Side-chain swaps in a minibinder against a MarR-type protein

The starting design was an 86-residue helical minibinder that sat against a largely helical face of its target, an HTH marR-type domain-containing protein from Actinomycetes.

Target sequence: MAQDLIDDETVTVFGMLTDALTRLRDLTHQDLGVPETWFEVLLCLGRAPEHALRVTELATAISFSSGGFTRLADRIEQAGLVRRTPDPEDRRAAFVVLTDAGREVLDQALARHAALVREHLTNRLNAHERRSMLRIAHKLKDCAELNRPR

Starting design: SPPALAAILAIFTLDERLLSNRKLRRLKRIIPGLIRELKRRGSKNKFLVGYLRRQYARAEGRLERRARGEEEDDAYSPAEDAADAA

Co-folded model of the target and the binder:
């Protein structure tokens, strides 16, 4: 039974999908001008209302513990790309806010990232394959949304 | 064996960007044994050996870049490091 699973097509398909996504991530995060994790922080902030998120919300969004995120945020703030401000309603909490320099870096990194996505994903697929990929992604996303806790 | 399969499946879901250097070194120690086990058993899954080799290379490359200061080290998972210490 366990031996059969090692050679099973389902295990191979799952492995191939995760491997392909990992390779695409590597290829599309090259030469962004900032480390990949900094780009993820800046992008989360750029998507957020007023370009700000609570420290805890941001740490969760990028899958960091609070302590690990504090060290990362210190480095990004030291580079001038974000600023932390106290939450006026809870002095134990803080917001991370994208600075003007952070916005500029994010915009440049996004332009490079989009070009790499086009090169390594979009331009390698025909229109039919792109549509099929979207259908598959929707199926997988819809399943996760239905099982998501409120 | 059940332990080898469980290890291989766990490796599929790992994000090596989030692993501490200790975990990356452990991953590098485990993978060669998994490859030997697959070959000893005559596995027909050629993709799986290649995948494990790529994961080894990814872990090695990340450790090297972190050692050169080109990437953040240990910043991603303090909680994972604490769990390993237990």
């Amino acid at each position: 039974m366990a031996q059969d699973l090692i050679d099973d097509e389902t295990v191979t398909v799952f492995g191939m999908l995760t491997d392909a996504l990992t390779r695409l991530r590597d290829l599309t995060h090259q030469d962004l001008g900032v480390p990949e994790t900094w780009f993820e922080v800046l992008l989360c902030l750029g998507r957020a209302p007023e370009h700000a998120l609570r420290v805890t919300e941001l740490a969760t969004a990028i899958s960091f513990s609070s302590g690990g995120f504090t060290r990362l945020a210190d480095r990004i703030e030291q580079a001038g790309l974000v600023r932390r401000t106290p939450d006026p309603e809870d002095r134990r909490a803080a917001f991370v806010v994208l600075t003007d320099a952070g916005r500029e870096v994010l915009d440049q990194a996004l332009a490079r990232h989009a070009a790499l996505v086009r090169e390594h994903l979009t331009n390698r697929l025909n229109a039919h394959e792109r549509r099929s990929m979207l259908r598959i992604a929707h199926k997988l996303k819809d399943c996760a949304e239905l099982n998501r806790p409120r | 064996s059940p332990p080898a399969l469980a290890a291989i499946l766990a490796i599929f879901t790992l994000d090596e960007r989030l692993l501490s250097n200790r975990k990356l070194r452990r991953l590098k120690r485990i993978i060669p044994g998994l490859i030997r086990e697959l070959k000893r058993r005559g596995s027909k899954n050629k993709f799986l050996v290649g995948y494990l080799r790529r994961q080894y290379a990814r872990a090695e490359g990340r450790l090297e870049r972190r050692a050169r200061g080109e990437e953040e080290d240990d910043a991603y998972s303090p909680a994972e490091d604490a769990a390993d210490a237990a």

The binder's first helix lay against target Ile6, Val11 and Phe14, and its third helix followed the target from Thr12 to Asp26. One binder loop hydrogen-bonded to target Asp7, while a later, acidic loop reached target Phe64 and Arg75. All complexes described here were modeled, so every binding outcome is a prediction and not a measurement.

The first mutant carried D74P, in the acidic loop, where binder Asp74 only grazed target Arg71. Predicted binding was far stronger, and this became the current lead. Pro74 rested against target Phe64, and its backbone hydrogen-bonded with target Ser65. Nearby, binder Glu72 gained a salt bridge to target Arg71. Proline restricts backbone rotation, so it may have held the loop in a shape suited to this surface.

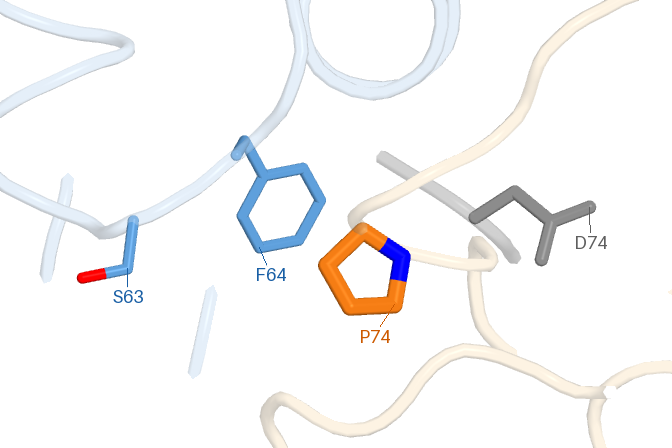
D74P near target Ser63 and Phe64, with the old binder laid onto the new pose, the old side chain gray, the new one orange and target residues blue. These views use one predicted model apiece and draw its polar contacts as dashes; only those that persist from model to model count as bonds in the text.

F47Y added a hydroxyl to a ring in the binder's third helix that touched target Thr12, Gly15, Met16 and Asp19. The mutant was predicted to bind more weakly. Tyr47 kept only the Met16 contact, suggesting that the larger, more polar ring could not settle into the same space.

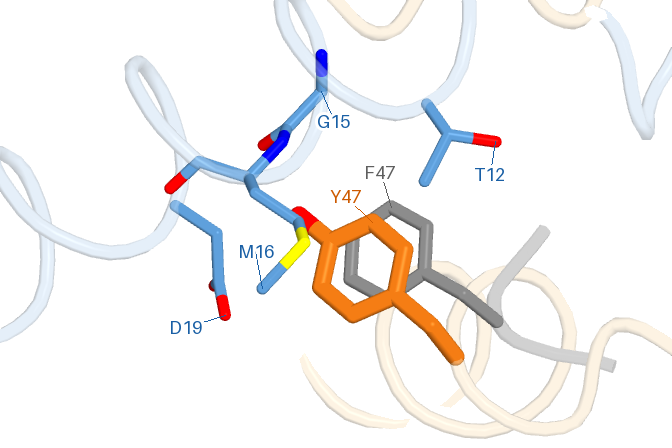
F47Y with target Thr12, Gly15, Met16 and Asp19.

D73N removed the charge from binder Asp73, which just brushed target Gly68. Predicted binding strengthened, and the swap joined Pro74 in the current lead. Asn73 itself made little contact, but binder Glu72 now reached target Phe64, and binder Asn45 gained a backbone hydrogen bond to target Asp7. A neutral, polar residue may have helped the loop settle.

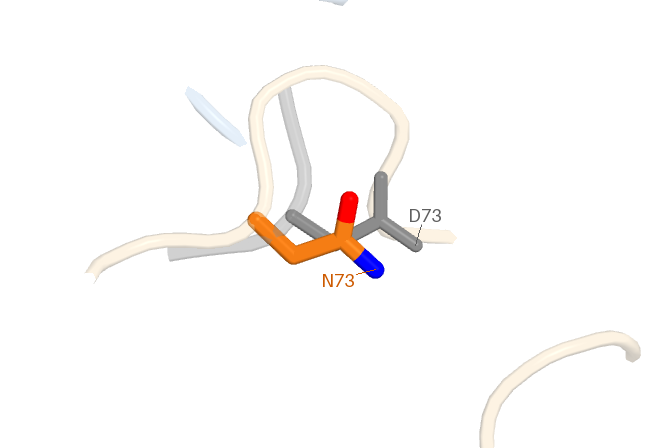
D73N, with no target residue close enough to be drawn.

P74D put aspartate back where the binder's proline met target Phe64 and Ser65. Predicted binding was far weaker. Asp74 still touched Phe64, but the hydrogen bonding to Ser65 disappeared, supporting the idea that proline positioned the backbone.

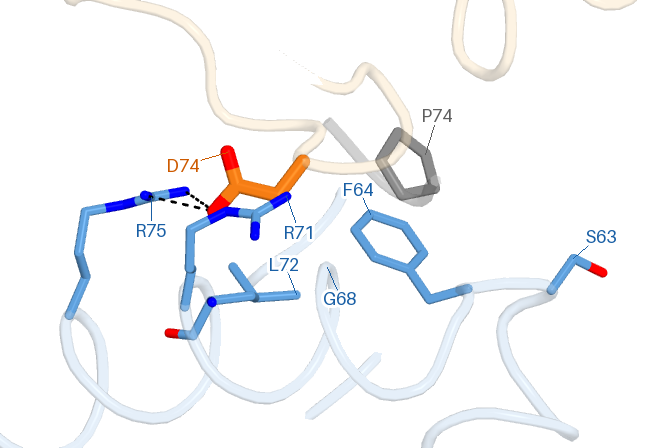
P74D with target Ser63, Phe64, Gly68, Arg71, Leu72 and Arg75.

In the binder's second helix, R41K replaced an arginine that lay against target Gln3 and hydrogen-bonded to it. Predicted binding was essentially unchanged, and the current lead stayed. Lys41 had no lasting target contact, and binder Leu5 and Leu38 lost touch with target Ile6. The arginine's contacts apparently contributed little.

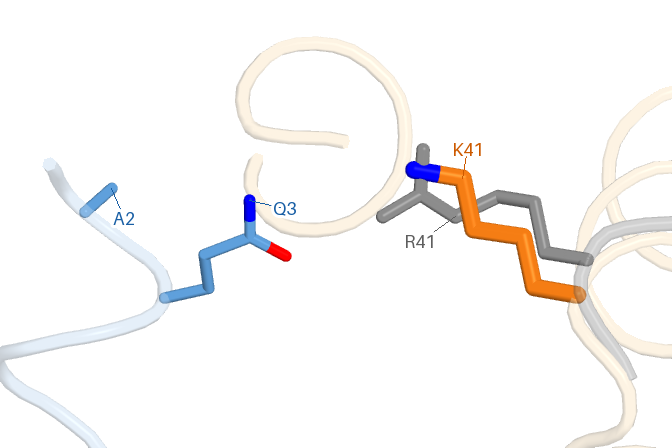
R41K beside target Ala2 and Gln3.

N73M placed a long, nonpolar side chain where binder Asn73 skimmed target Phe64 and Gly68. This mutant was predicted to bind far more weakly. Met73 made only glancing contacts, while binder Tyr76 left target Gly67 and binder Glu72 gained a hydrogen bond to target Trp38. A change in loop shape is plausible, though these contacts hardly explain so large a loss.

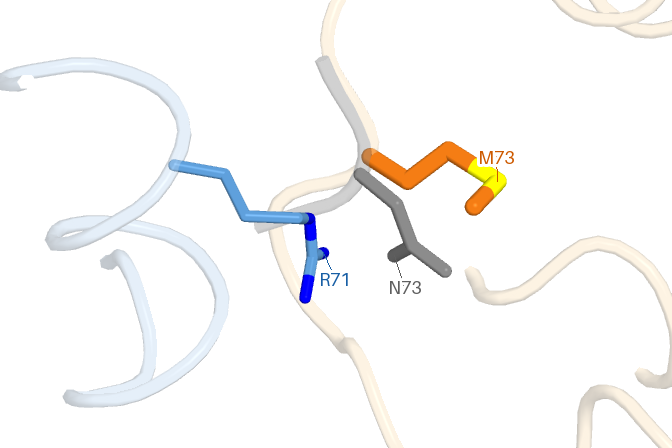
N73M near target Arg71.

L5E introduced a charge in the binder's first helix, where leucine touched the target's Leu5 and Ile6. Weaker predicted binding followed. Binder Glu5 kept target Ile6 and reached target Ala2, but lost target Leu5. A carboxylate is costly to withdraw from water, which probably made it a poor partner for this hydrophobic patch.

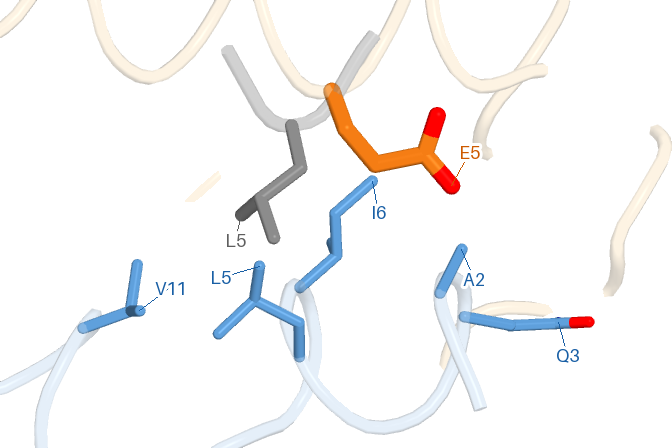
L5E with target Ala2, Gln3, Leu5, Ile6 and Val11.

L18A shortened a binder loop residue that leaned on target Ser63. The model predicted weaker binding. Ala18 had no persistent contact with the target, presumably because a methyl group could not span the gap that leucine had filled.

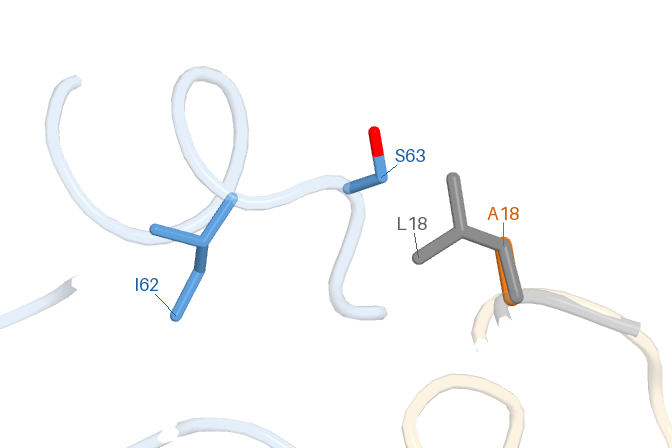
L18A beside target Ile62 and Ser63.

P74M exchanged the binder proline at target Phe64 and Ser65 for methionine. Predicted binding weakened sharply. Met74 touched target Ser63 and Phe64 and kept the backbone-to-backbone link with Ser65, but lost the rest of its hydrogen bonding to that serine. Extra nonpolar surface seemed unable to replace the geometry that proline provided.

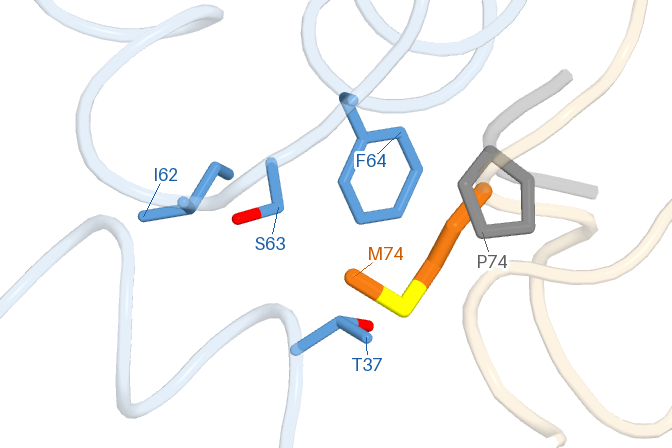
P74M with target Thr37, Ile62, Ser63 and Phe64.

P74T put threonine in place of the same proline, against target Phe64 and Ser65. The mutant was predicted to bind more weakly, so Pro74 stayed. Thr74 preserved the packing and hydrogen bonding, which may explain why the loss was smaller than with aspartate or methionine. The remaining cost could reflect a looser backbone, or the new proximity of binder Arg54 and Arg58 to the like-charged target Arg23 and Arg25.

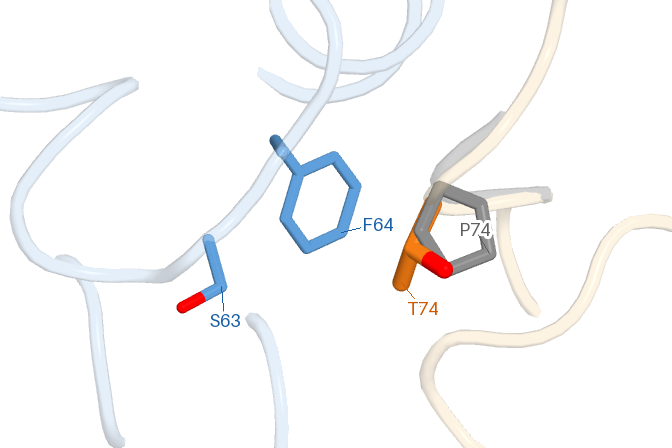
P74T beside target Ser63 and Phe64.

In the binder's third helix, Y51L replaced a tyrosine lying against target Asp19. Predicted binding was much weaker. Leu51 touched target Gly15 and Asp19, but binder Phe47 lost Asp19, and binder Lys44 and Asn45 lost their backbone hydrogen bonds to target Asp7. The broad tyrosine ring may have helped seat both the helix and the preceding loop.

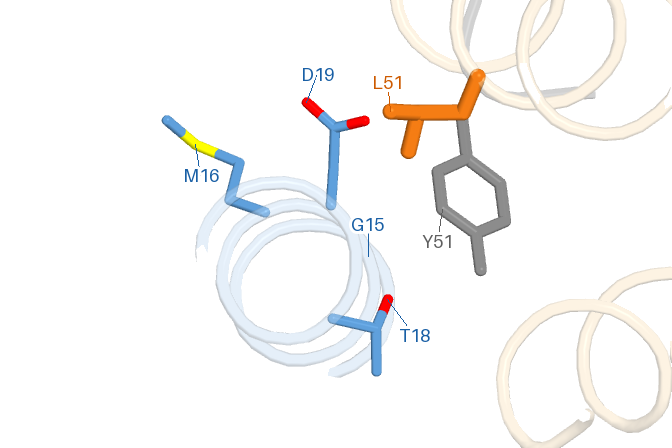
Y51L with target Gly15, Met16, Thr18 and Asp19.

D84A removed a charge from the binder's fourth helix, at a position with no stable target contact. Predicted binding stayed about level, and the swap was not kept. Ala84 was likewise out of contact, consistent with a position outside the interface.

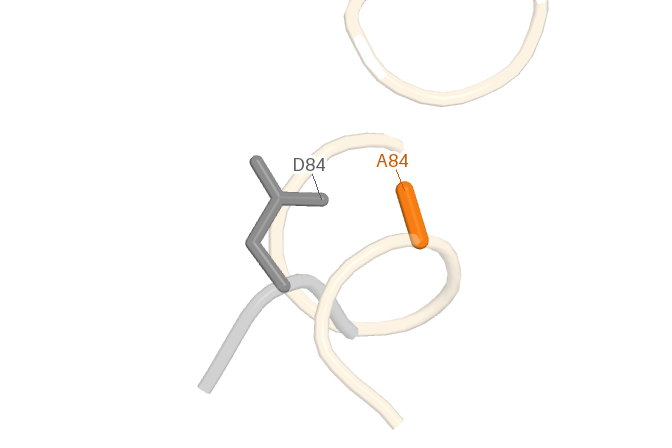
D84A, with the old binder laid onto the new pose and no target residue near enough to be drawn.

R41N substituted a short amide for the binder arginine that contacted target Gln3. There was no appreciable change in predicted binding, and the current lead retained arginine. Asn41 only brushed Gln3, again suggesting that this contact was dispensable.

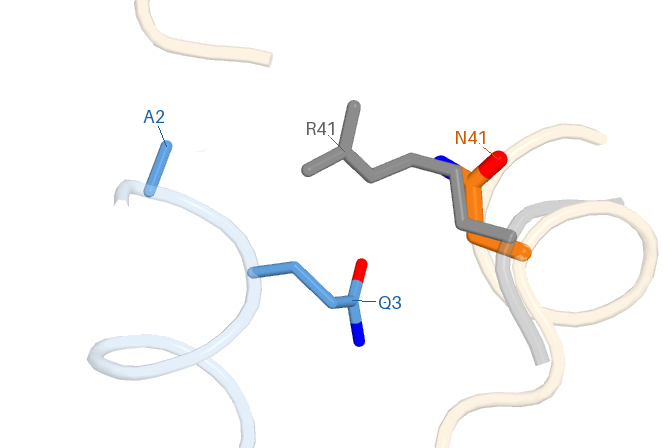
R41N near target Ala2 and Gln3.

V49P changed a valine early in the binder's third helix that made no sustained contact with the target. The mutant was predicted to bind more tightly and became the current lead, keeping Asn73 and Pro74. Pro49 also stayed out of contact, although binder Leu9 now touched target Phe14. Proline can be accommodated near the start of a helix and may have adjusted the fold, but the contacts leave the cause uncertain.

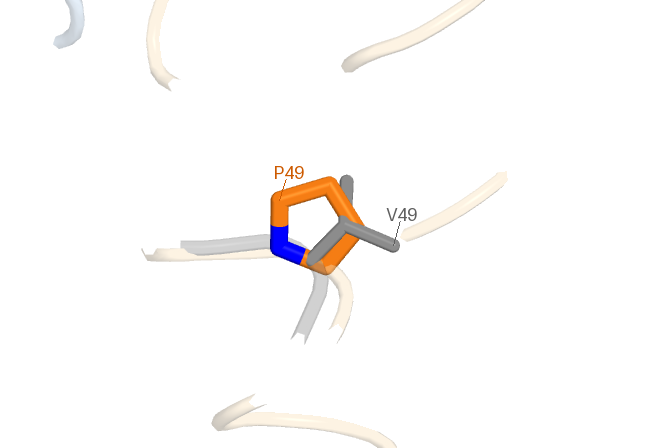
V49P, with no target residue within drawing range.

K44Q neutralized a binder loop residue whose backbone hydrogen-bonded to target Asp7. Predicted binding was much the same, so Lys44 remained. Gln44 made the same bond, as might be expected of an interaction formed by the main chain.

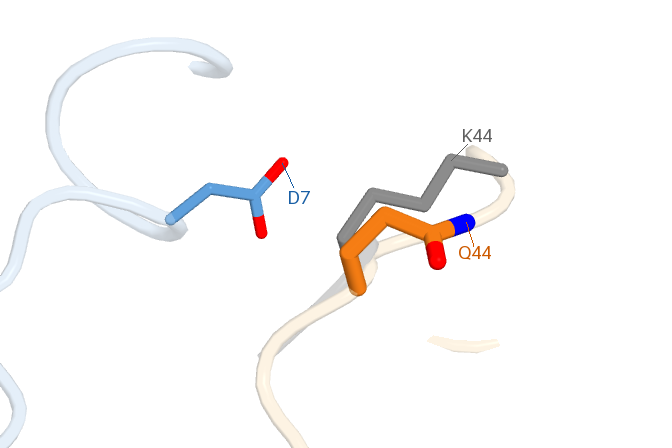
K44Q beside target Asp7.

Y51Q put a flexible, polar side chain where binder Tyr51 met target Asp19. This mutant was predicted to bind far more weakly. Gln51 touched target Gly15 instead, and binder Phe12 lost target Val11. Since neither leucine nor glutamine could stand in, tyrosine's size and flat ring probably mattered more than polarity alone.

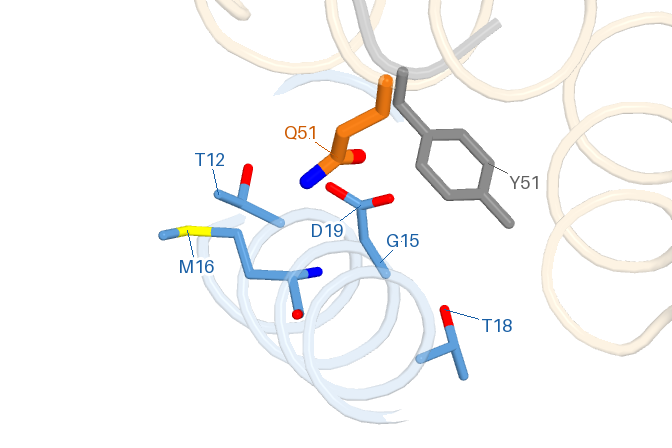
Y51Q with target Thr12, Gly15, Met16, Thr18 and Asp19.

The best design overall combined V49P, D73N and D74P, and was predicted to bind far more tightly than the start, with a confidently modeled interface.

Final design: SPPALAAILAIFTLDERLLSNRKLRRLKRIIPGLIRELKRRGSKNKFLPGYLRRQYARAEGRLERRARGEEENPAYSPAEDAADAA

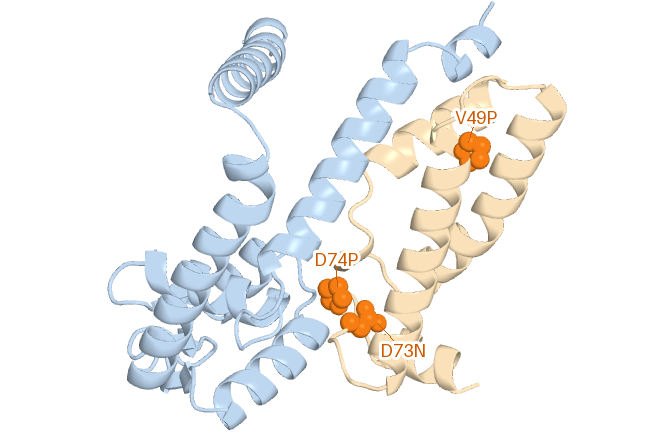
The whole final complex, with the target pale blue, the binder pale orange and the side chains changed by V49P, D73N and D74P as orange spheres.

Against this target, the predictions favor a binder with a well-positioned loop at target Phe64 and Ser65. That means proline at binder position 74, rather than threonine and especially rather than aspartate or methionine, and a small, neutral asparagine at 73. Along the target helix bearing Gly15 and Asp19, they favor aromatic binder residues, specifically Phe47 and Tyr51, with Pro49 apparently helping indirectly. Binder leucines at 5 and 18 supply further packing. The final model also holds salt bridges from binder Arg17 to target Glu36 and Glu40, binder Arg54 to target Asp19, and binder Arg58 to target Asp26, though no swap tested them.

Binder positions 41, 44 and 84 tolerated the swaps tried. The predictions argue against giving the binder a negative charge at 5, a short side chain at 18, a ring hydroxyl at 47, a nonaromatic residue at 51 or methionine at 73.